Mutating a nanobody against the chaperone IbpA

The target was IbpA, an HSP20 family molecular chaperone from Anaerolineae.

Target sequence, possibly one domain of the protein: MDEFEKREQSRGTIKVTAQIVNLKLRYTPHAWHPATDLFETADEYLIKVEIAGLNEEDITVCIEGNSVLVSGERPLVNPDGAFHRLEIPYGEFNTMVDVPNDIDHKNIQAIYKNGFLEIRLPKILPVNIKVK

Starting nanobody, numbered sequentially and not by an antibody scheme: QVQLVESGGGLVQPGGSLRLSCAASGFTIRNRLMGWYRQAPGKQRELVARFFNGSALGYADSVKGRFTISGDNAKNTVYLQMNSLKPEDTAVYYCNAAPMIRLGGPDEPGYWGQGTQVTVSS

All structures and effects described here came from computation, not from experiments.

The first candidate put leucine in place of the nanobody's Phe52, in CDR2, and phenylalanine in place of Pro99, in CDR3. Phe52 had rested on the target's Leu69, Ser71 and Asn94, while Pro99 made a backbone hydrogen bond with target Ile63. Predicted affinity rose, and this design became the reference for comparison and further mutation. Phe99 kept the backbone bond and added packing against Ile63, whereas Leu52 retained only Leu69. The nanobody also shifted, losing a salt bridge from its Arg30 to target Glu92. The new hydrophobic contact may have outweighed the losses, though neither mutation was tested alone.

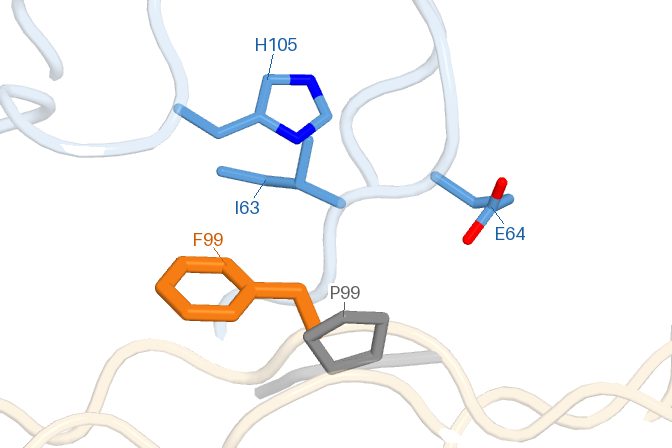
Phenylalanine (orange) in place of Pro99 (gray), with the target's Ile63, Glu64 and His105 in blue. Dashes in these pictures mark polar contacts in a single prediction; the text follows the consensus of the predictions, so the two can differ.

Next came lysine in place of Arg50, in CDR2, and glutamate in place of Leu103, in CDR3. Arg50 had hydrogen-bonded to target Ser67 and leaned on Met96; Leu103 sat among the target's Glu56, Ile59, Ala110 and Tyr112. The calculation strongly disfavored the pair and found no reliable binding position. A negative charge probably suited the largely nonpolar patch beside Glu56 poorly, and lysine may not have reproduced arginine's hydrogen bond.

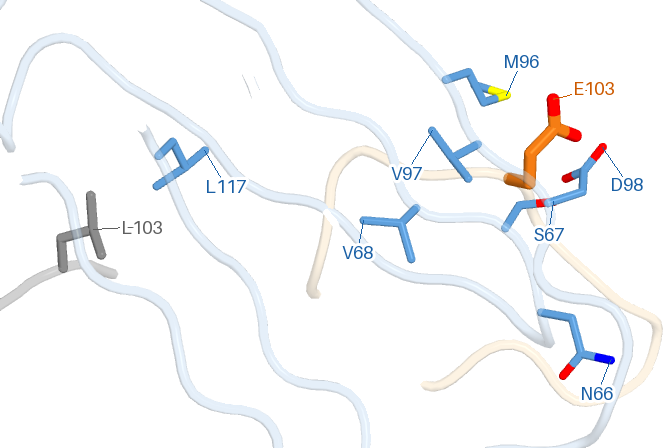
Glutamate in place of Leu103, overlaid on the reference pose, with target residues including Ser67, Met96 and Leu117.

The third candidate had tyrosine in place of Leu33, a CDR1 residue touching the target's Cys62, Leu69 and Met96, and tryptophan in place of Phe99, which lay against target Ile63. By the model, it was far less likely to bind. No convincing complex emerged, perhaps because two already well-packed side chains had both grown.

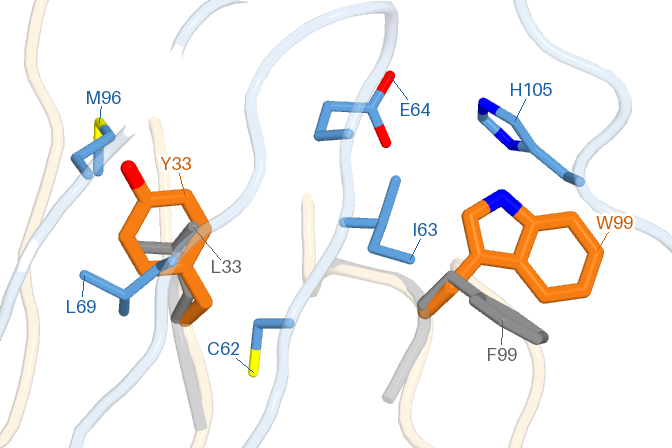
Tryptophan in place of Phe99 and tyrosine in place of Leu33, overlaid on the reference pose near target Cys62, Ile63 and Leu69.

Four mutations then came together: tyrosine in place of Arg50, isoleucine in place of both Asn96 and Gly104, and valine in place of Met100. Arg50 had bonded to target Ser67. In CDR3, Met100 covered the target's Thr60 and Cys62, while Asn96 and Gly104 grazed its Glu64 and Glu56, respectively. Predicted affinity fell sharply. With no dependable structure, the cause was unclear, although three new beta-branched residues could have strained the loop.

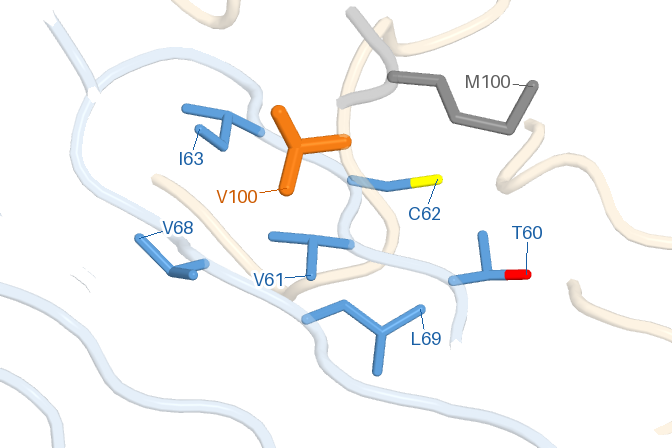
Valine in place of Met100, overlaid on the reference pose near target Thr60, Val61 and Cys62.

The fifth candidate carried proline in place of Ala98 and tyrosine in place of Ile101, both in CDR3. Ala98 had brushed the target's Cys62 to Glu64; Ile101 made a backbone hydrogen bond with target Val61 and nestled against Val61, Ile63 and Ile108. The combination was expected to reduce affinity greatly, and the model could not settle on a complex. Proline restricts the backbone and may have pulled the loop out of line with the target's strand.

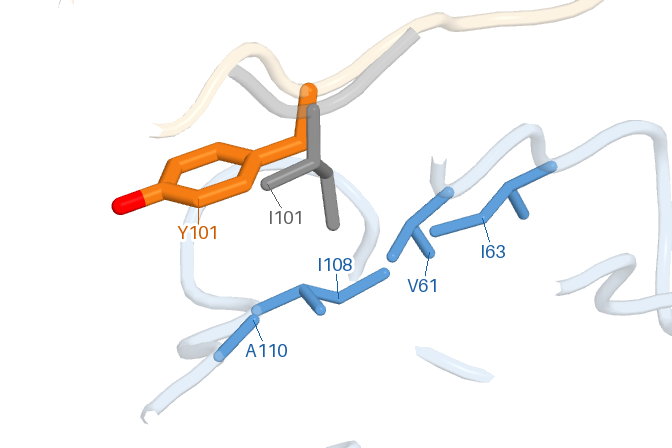
Tyrosine in place of Ile101, overlaid on the reference pose among target Val61, Ile63, Ile108 and Ala110.

Tyrosine in place of Ile101 appeared again, now with glycine in place of Pro106 and serine in place of Glu108, two CDR3 residues without lasting target contacts. The calculation favored this candidate, making it the reference. Tyr101 kept the backbone bond and lay against the target's Val61 and Ala110, while Gly106 and Ser108 stayed free. Tyrosine was evidently acceptable here, which cast suspicion on the preceding proline. The gain could have come from the ring, a looser loop or less negative charge near an acidic target.

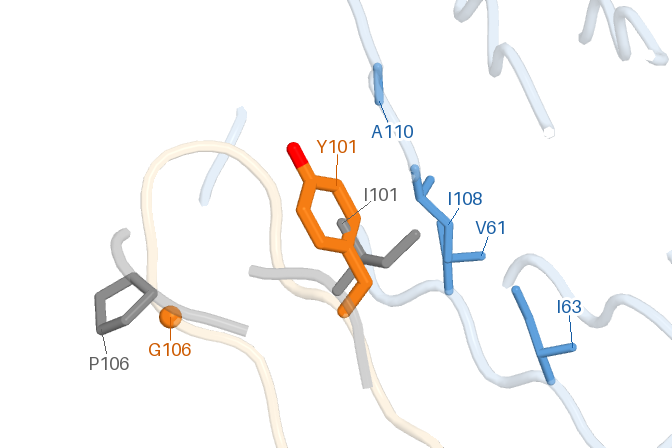
Tyrosine in place of Ile101 and glycine in place of Pro106, with target Val61, Ile63, Ile108 and Ala110.

The seventh candidate put alanine in place of Asn53, a CDR2 residue just reaching target Glu92, and lysine in place of Asn96, which now hydrogen-bonded to target Glu64. Predicted affinity fell steeply. Lys96 formed a salt bridge with Glu64, and the nanobody's Arg30 regained one with Glu92, but the binder moved and its framework residue Trp112 left Glu64. The added charge pairs apparently did not make up for the disturbed fit.

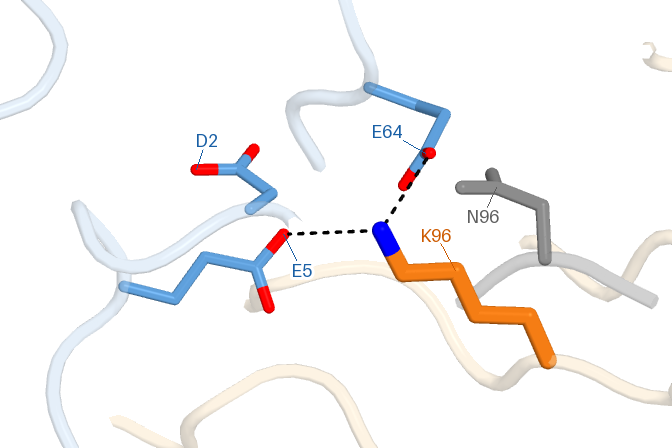
Lysine in place of Asn96, with target Asp2, Glu5 and Glu64.

Another candidate combined isoleucine in place of Asn53, glycine in place of Ser55 and tryptophan in place of Tyr101. The first two had skimmed the target's Glu92 and Pro29, respectively, while Tyr101 rested on its Val61 and Ala110. The model judged binding less likely. Trp101 preserved the backbone bond and added target Ile108, and Arg50 gained a salt bridge to target Asp98, yet Trp112 again lost target Glu64. The contacts offered no clear explanation beyond that loss.

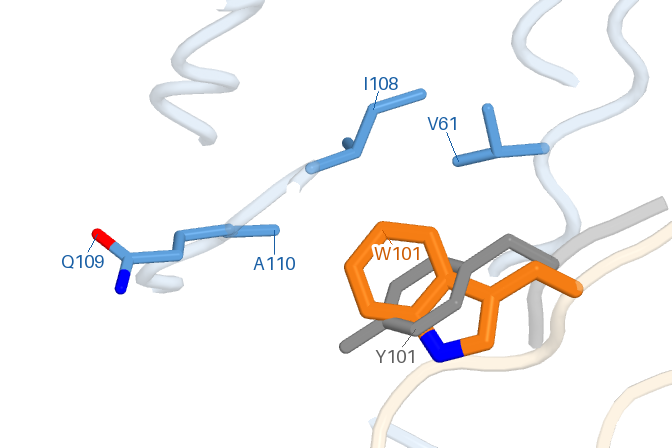
Tryptophan in place of Tyr101, beside target Val61, Ile108 and Ala110.

The ninth candidate had serine in place of Leu33, tyrosine in place of Arg50 and isoleucine in place of CDR2's Leu57. Between them, the old residues had covered the target's Cys62, Ser67, Leu69 and Met96. This set was heavily disfavored by the calculation, which gave no trustworthy arrangement. Small, polar serine probably left the hydrophobic surface poorly covered, and losing arginine may have compounded the problem.

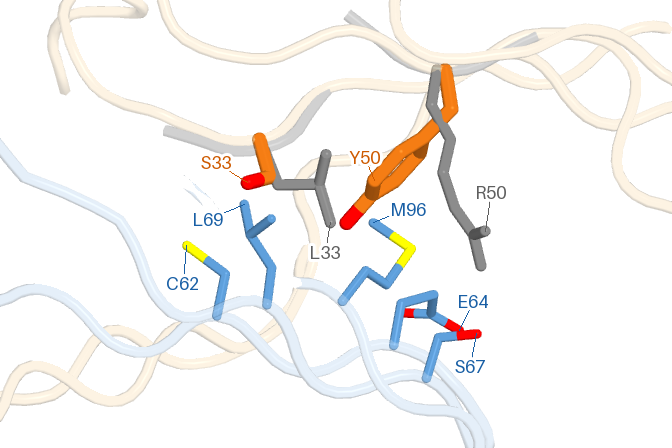
Tyrosine in place of Arg50 and serine in place of Leu33, overlaid on the reference pose near target Cys62, Ser67, Leu69 and Met96.

The next carried asparagine in place of Arg50, tyrosine in place of both Asn53 and Phe99, and histidine in place of Leu103. Arg50 had bonded to target Ser67, Asn53 grazed target Glu92, Phe99 met the target's Ile63, His105 and Ile108, and Leu103 filled the patch around its Ile59 and Leu117. A large fall in predicted affinity followed, with no reliable placement. Added polarity at two hydrophobic contacts was a plausible cause, but the four effects could not be separated.

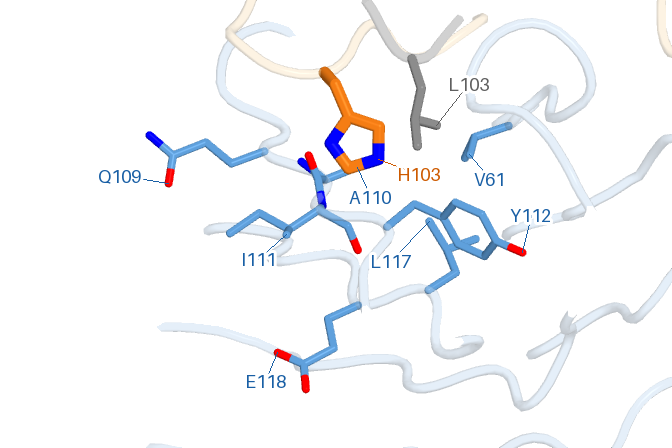
Histidine in place of Leu103, overlaid on the reference pose near target Ala110, Tyr112 and Leu117.

The eleventh candidate put leucine in place of Ser55, which had brushed target Pro29, and tyrosine in place of Leu103, which had contacted the target's Glu56, Ile59, Ala110, Tyr112 and Leu117. It was much less likely to bind, by the model. Tyr103 kept only Glu56 and Ala110, Leu55 lightly met target Ala31 and Asn94, and Trp112 parted from target Glu64. The ring may have been too bulky for the site leucine had occupied.

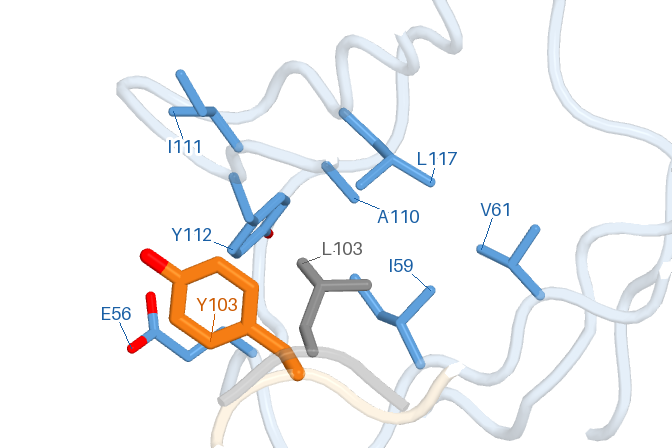
Tyrosine in place of Leu103, with target Glu56, Ile59, Ala110, Tyr112 and Leu117.

Tyrosine in place of Leu33 was then paired with lysine in place of Gly104. Leu33 had covered the target's Cys62, Leu69 and Met96, and Gly104 scarcely reached its Glu56. Predicted affinity dropped far below the reference. Lys104 lay against Glu56, and Tyr33 traded Met96 for target Glu64 and Ser67. Nearby, the nanobody's Arg50 and Leu57 lost packing contacts and its Asn96 lost the hydrogen bond to Glu64, suggesting that the ring crowded its neighbors.

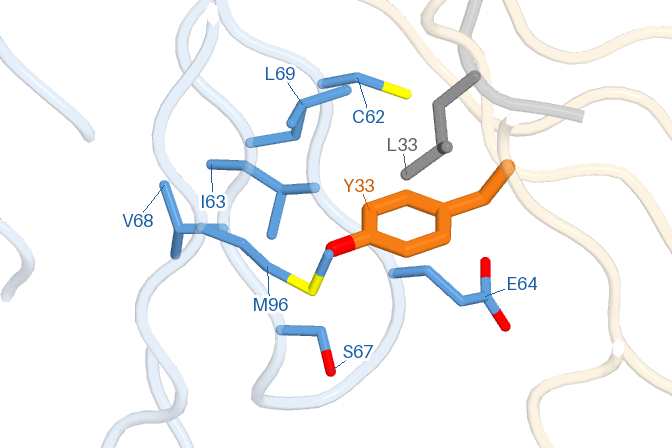
Tyrosine in place of Leu33, with target Cys62, Glu64, Ser67, Leu69 and Met96.

The thirteenth candidate had tyrosine in place of Asn31, a CDR1 residue grazing target Thr60 and Cys62, and isoleucine in place of Leu103, in the patch around target Ile59. Predicted affinity was essentially unchanged, and the reference stayed. Tyr31 remained peripheral, while Ile103 kept only the target's Glu56 and Ala110. Tyr103 had kept those same partners, so lost contacts alone could not explain that earlier result; a compact aliphatic shape may have mattered more.

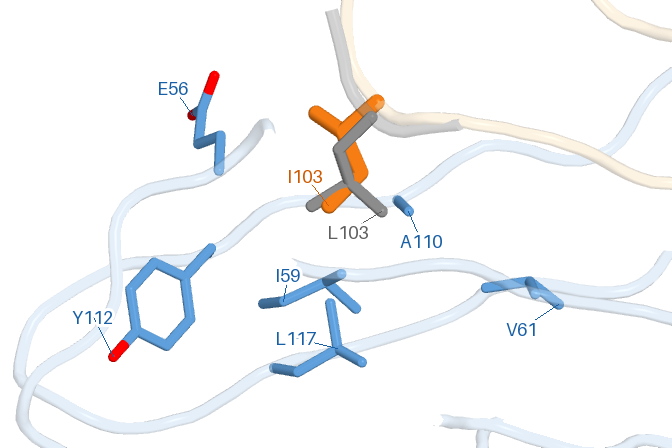
Isoleucine in place of Leu103, with target Glu56, Ile59, Ala110 and Leu117.

Next were asparagine in place of CDR1's Arg30, which had no stable target partner, and serine in place of Ala98, which lightly touched target Cys62, Ile63 and Glu64. The calculation disfavored the pair. Contacts were unchanged and did not reveal why.

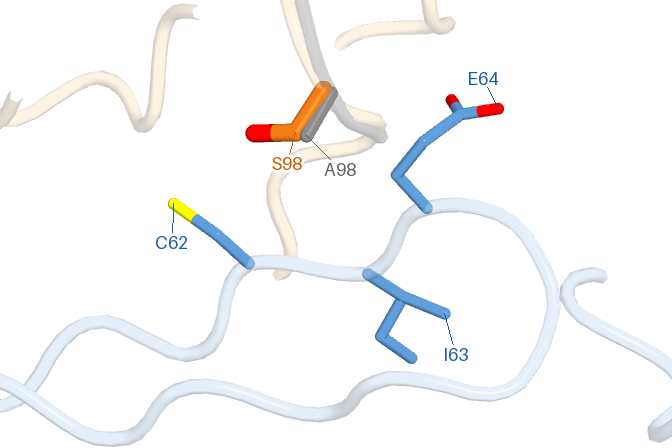
Serine in place of Ala98, beside target Cys62, Ile63 and Glu64.

The fifteenth candidate put tryptophan in place of Leu33, on the target's Cys62, Leu69 and Met96, and glutamate in place of CDR3's Arg102, which skimmed target Ile59 and Thr60. These mutations were expected to reduce affinity substantially. Trp33 spread onto target Ile63, Ser67 and Val68, Glu102 stayed marginal, and Trp112 lost target Glu64. Excess bulk or added negative charge could have been responsible.

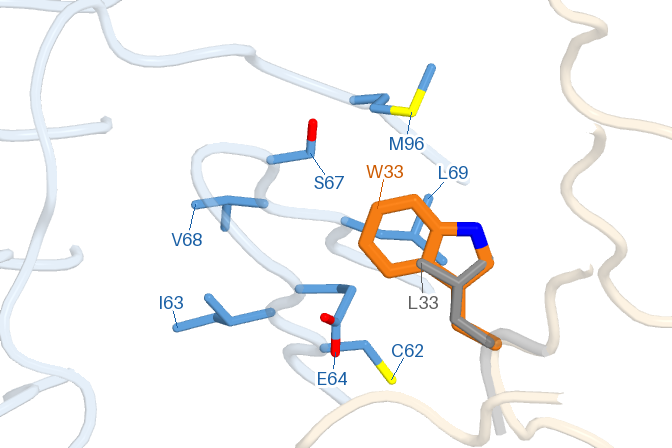
Tryptophan in place of Leu33, with target Cys62, Ile63, Ser67, Val68, Leu69 and Met96.

Another combined tyrosine in place of Arg30, isoleucine in place of Leu33 and methionine in place of Gly104. Of the old residues, only Leu33 had been firmly engaged, around target Leu69. Binding became far less likely by the model, which produced no credible complex. Position 33 may have needed leucine's exact shape, though every candidate that replaced Gly104 had also fared badly.

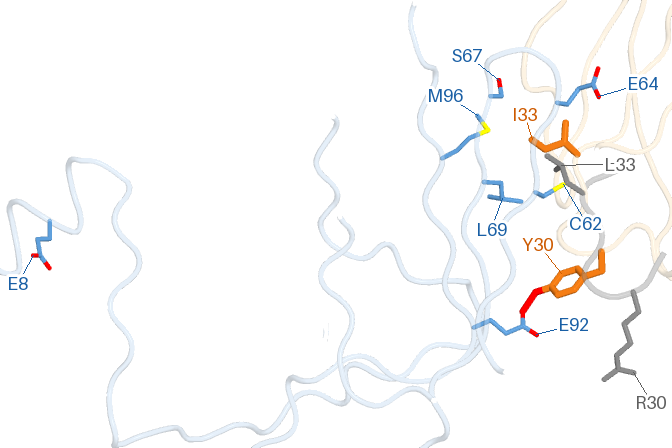
Isoleucine in place of Leu33 and tyrosine in place of Arg30, overlaid on the reference pose with target Cys62, Leu69, Glu92 and Met96.

The seventeenth candidate had glycine in place of Ser55 and asparagine in place of Gly58 in CDR2, with serine in place of Asp107 and aspartate in place of Pro109 in CDR3. Apart from Ser55 brushing target Pro29, none had a persistent contact. Predicted affinity rose, and this became the reference. Of the new residues, only Asp109 reached the target, lightly, at Lys106. Charge attraction or altered loop flexibility may have helped, but the contacts explained little.

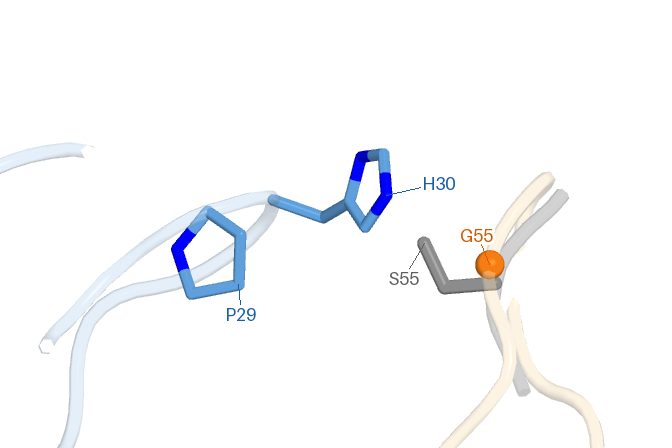
Glycine in place of Ser55, near target Pro29 and His30.

The eighteenth carried tyrosine in place of Leu33, leucine in place of Ala98 and histidine in place of Tyr101. Leu33 had rested on target Cys62 and Leu69, Ala98 bordered target Cys62 to Glu64, and Tyr101 met target Val61 and Ile108. The calculation strongly disfavored it and left the binding position unresolved. Crowding at positions 33 and 98 was a plausible reason, and histidine also offered less hydrophobic surface.

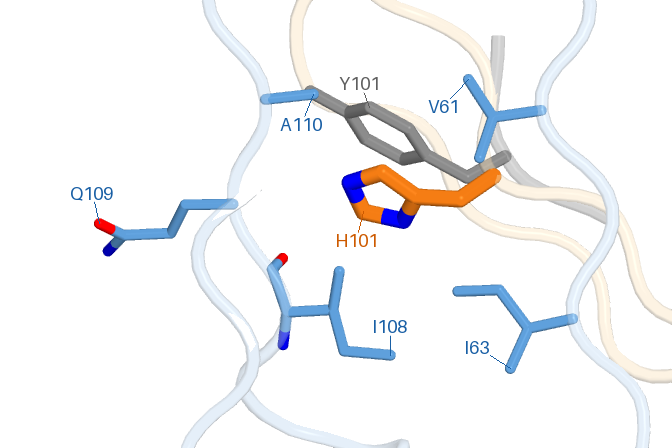
Histidine in place of Tyr101, with target Val61, Ile63, Ile108 and Ala110.

The best design overall was the seventeenth candidate, with predicted affinity far above the start. It carried forward Leu52 and Phe99, then Tyr101, Gly106 and Ser108, and added Gly55, Asn58, Ser107 and Asp109.

Its sequence: QVQLVESGGGLVQPGGSLRLSCAASGFTIRNRLMGWYRQAPGKQRELVARFLNGGALNYADSVKGRFTISGDNAKNTVYLQMNSLKPEDTAVYYCNAAFMYRLGGGSSDGYWGQGTQVTVSS

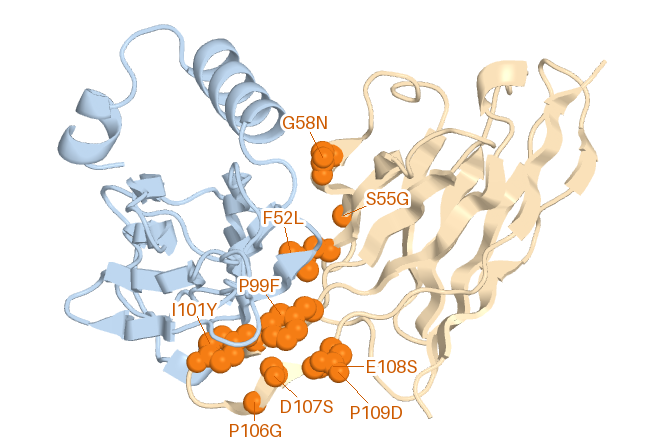
The whole final complex, with the target pale blue, the nanobody pale orange and side chains that differ from the start as orange spheres.

Against this target, the predictions favored a CDR3 that paired backbone to backbone with the target's Ile63, Val61 and Ile59, through nanobody positions 99, 101 and 103. Largely hydrophobic side chains supported that pairing: phenylalanine at 99, methionine at 100, tyrosine or isoleucine at 101, and leucine or isoleucine at 103. Leucines at 33, 52 and 57 gathered on target Leu69, Arg50 hydrogen-bonded to target Ser67, and Asn96 and Trp112 held target Glu64.

The predictions disfavored candidates that replaced the nanobody's Leu33, Arg50, Asn96, Ala98 or Gly104, or put a charged or aromatic residue at 103, although these mutations always came with others. Extra salt bridges and larger rings did not help when the surrounding contacts gave way. The favored pattern was a snug hydrophobic core with its hydrogen bonds intact, and room for variation in outlying loop positions such as 55, 58 and 106 to 109.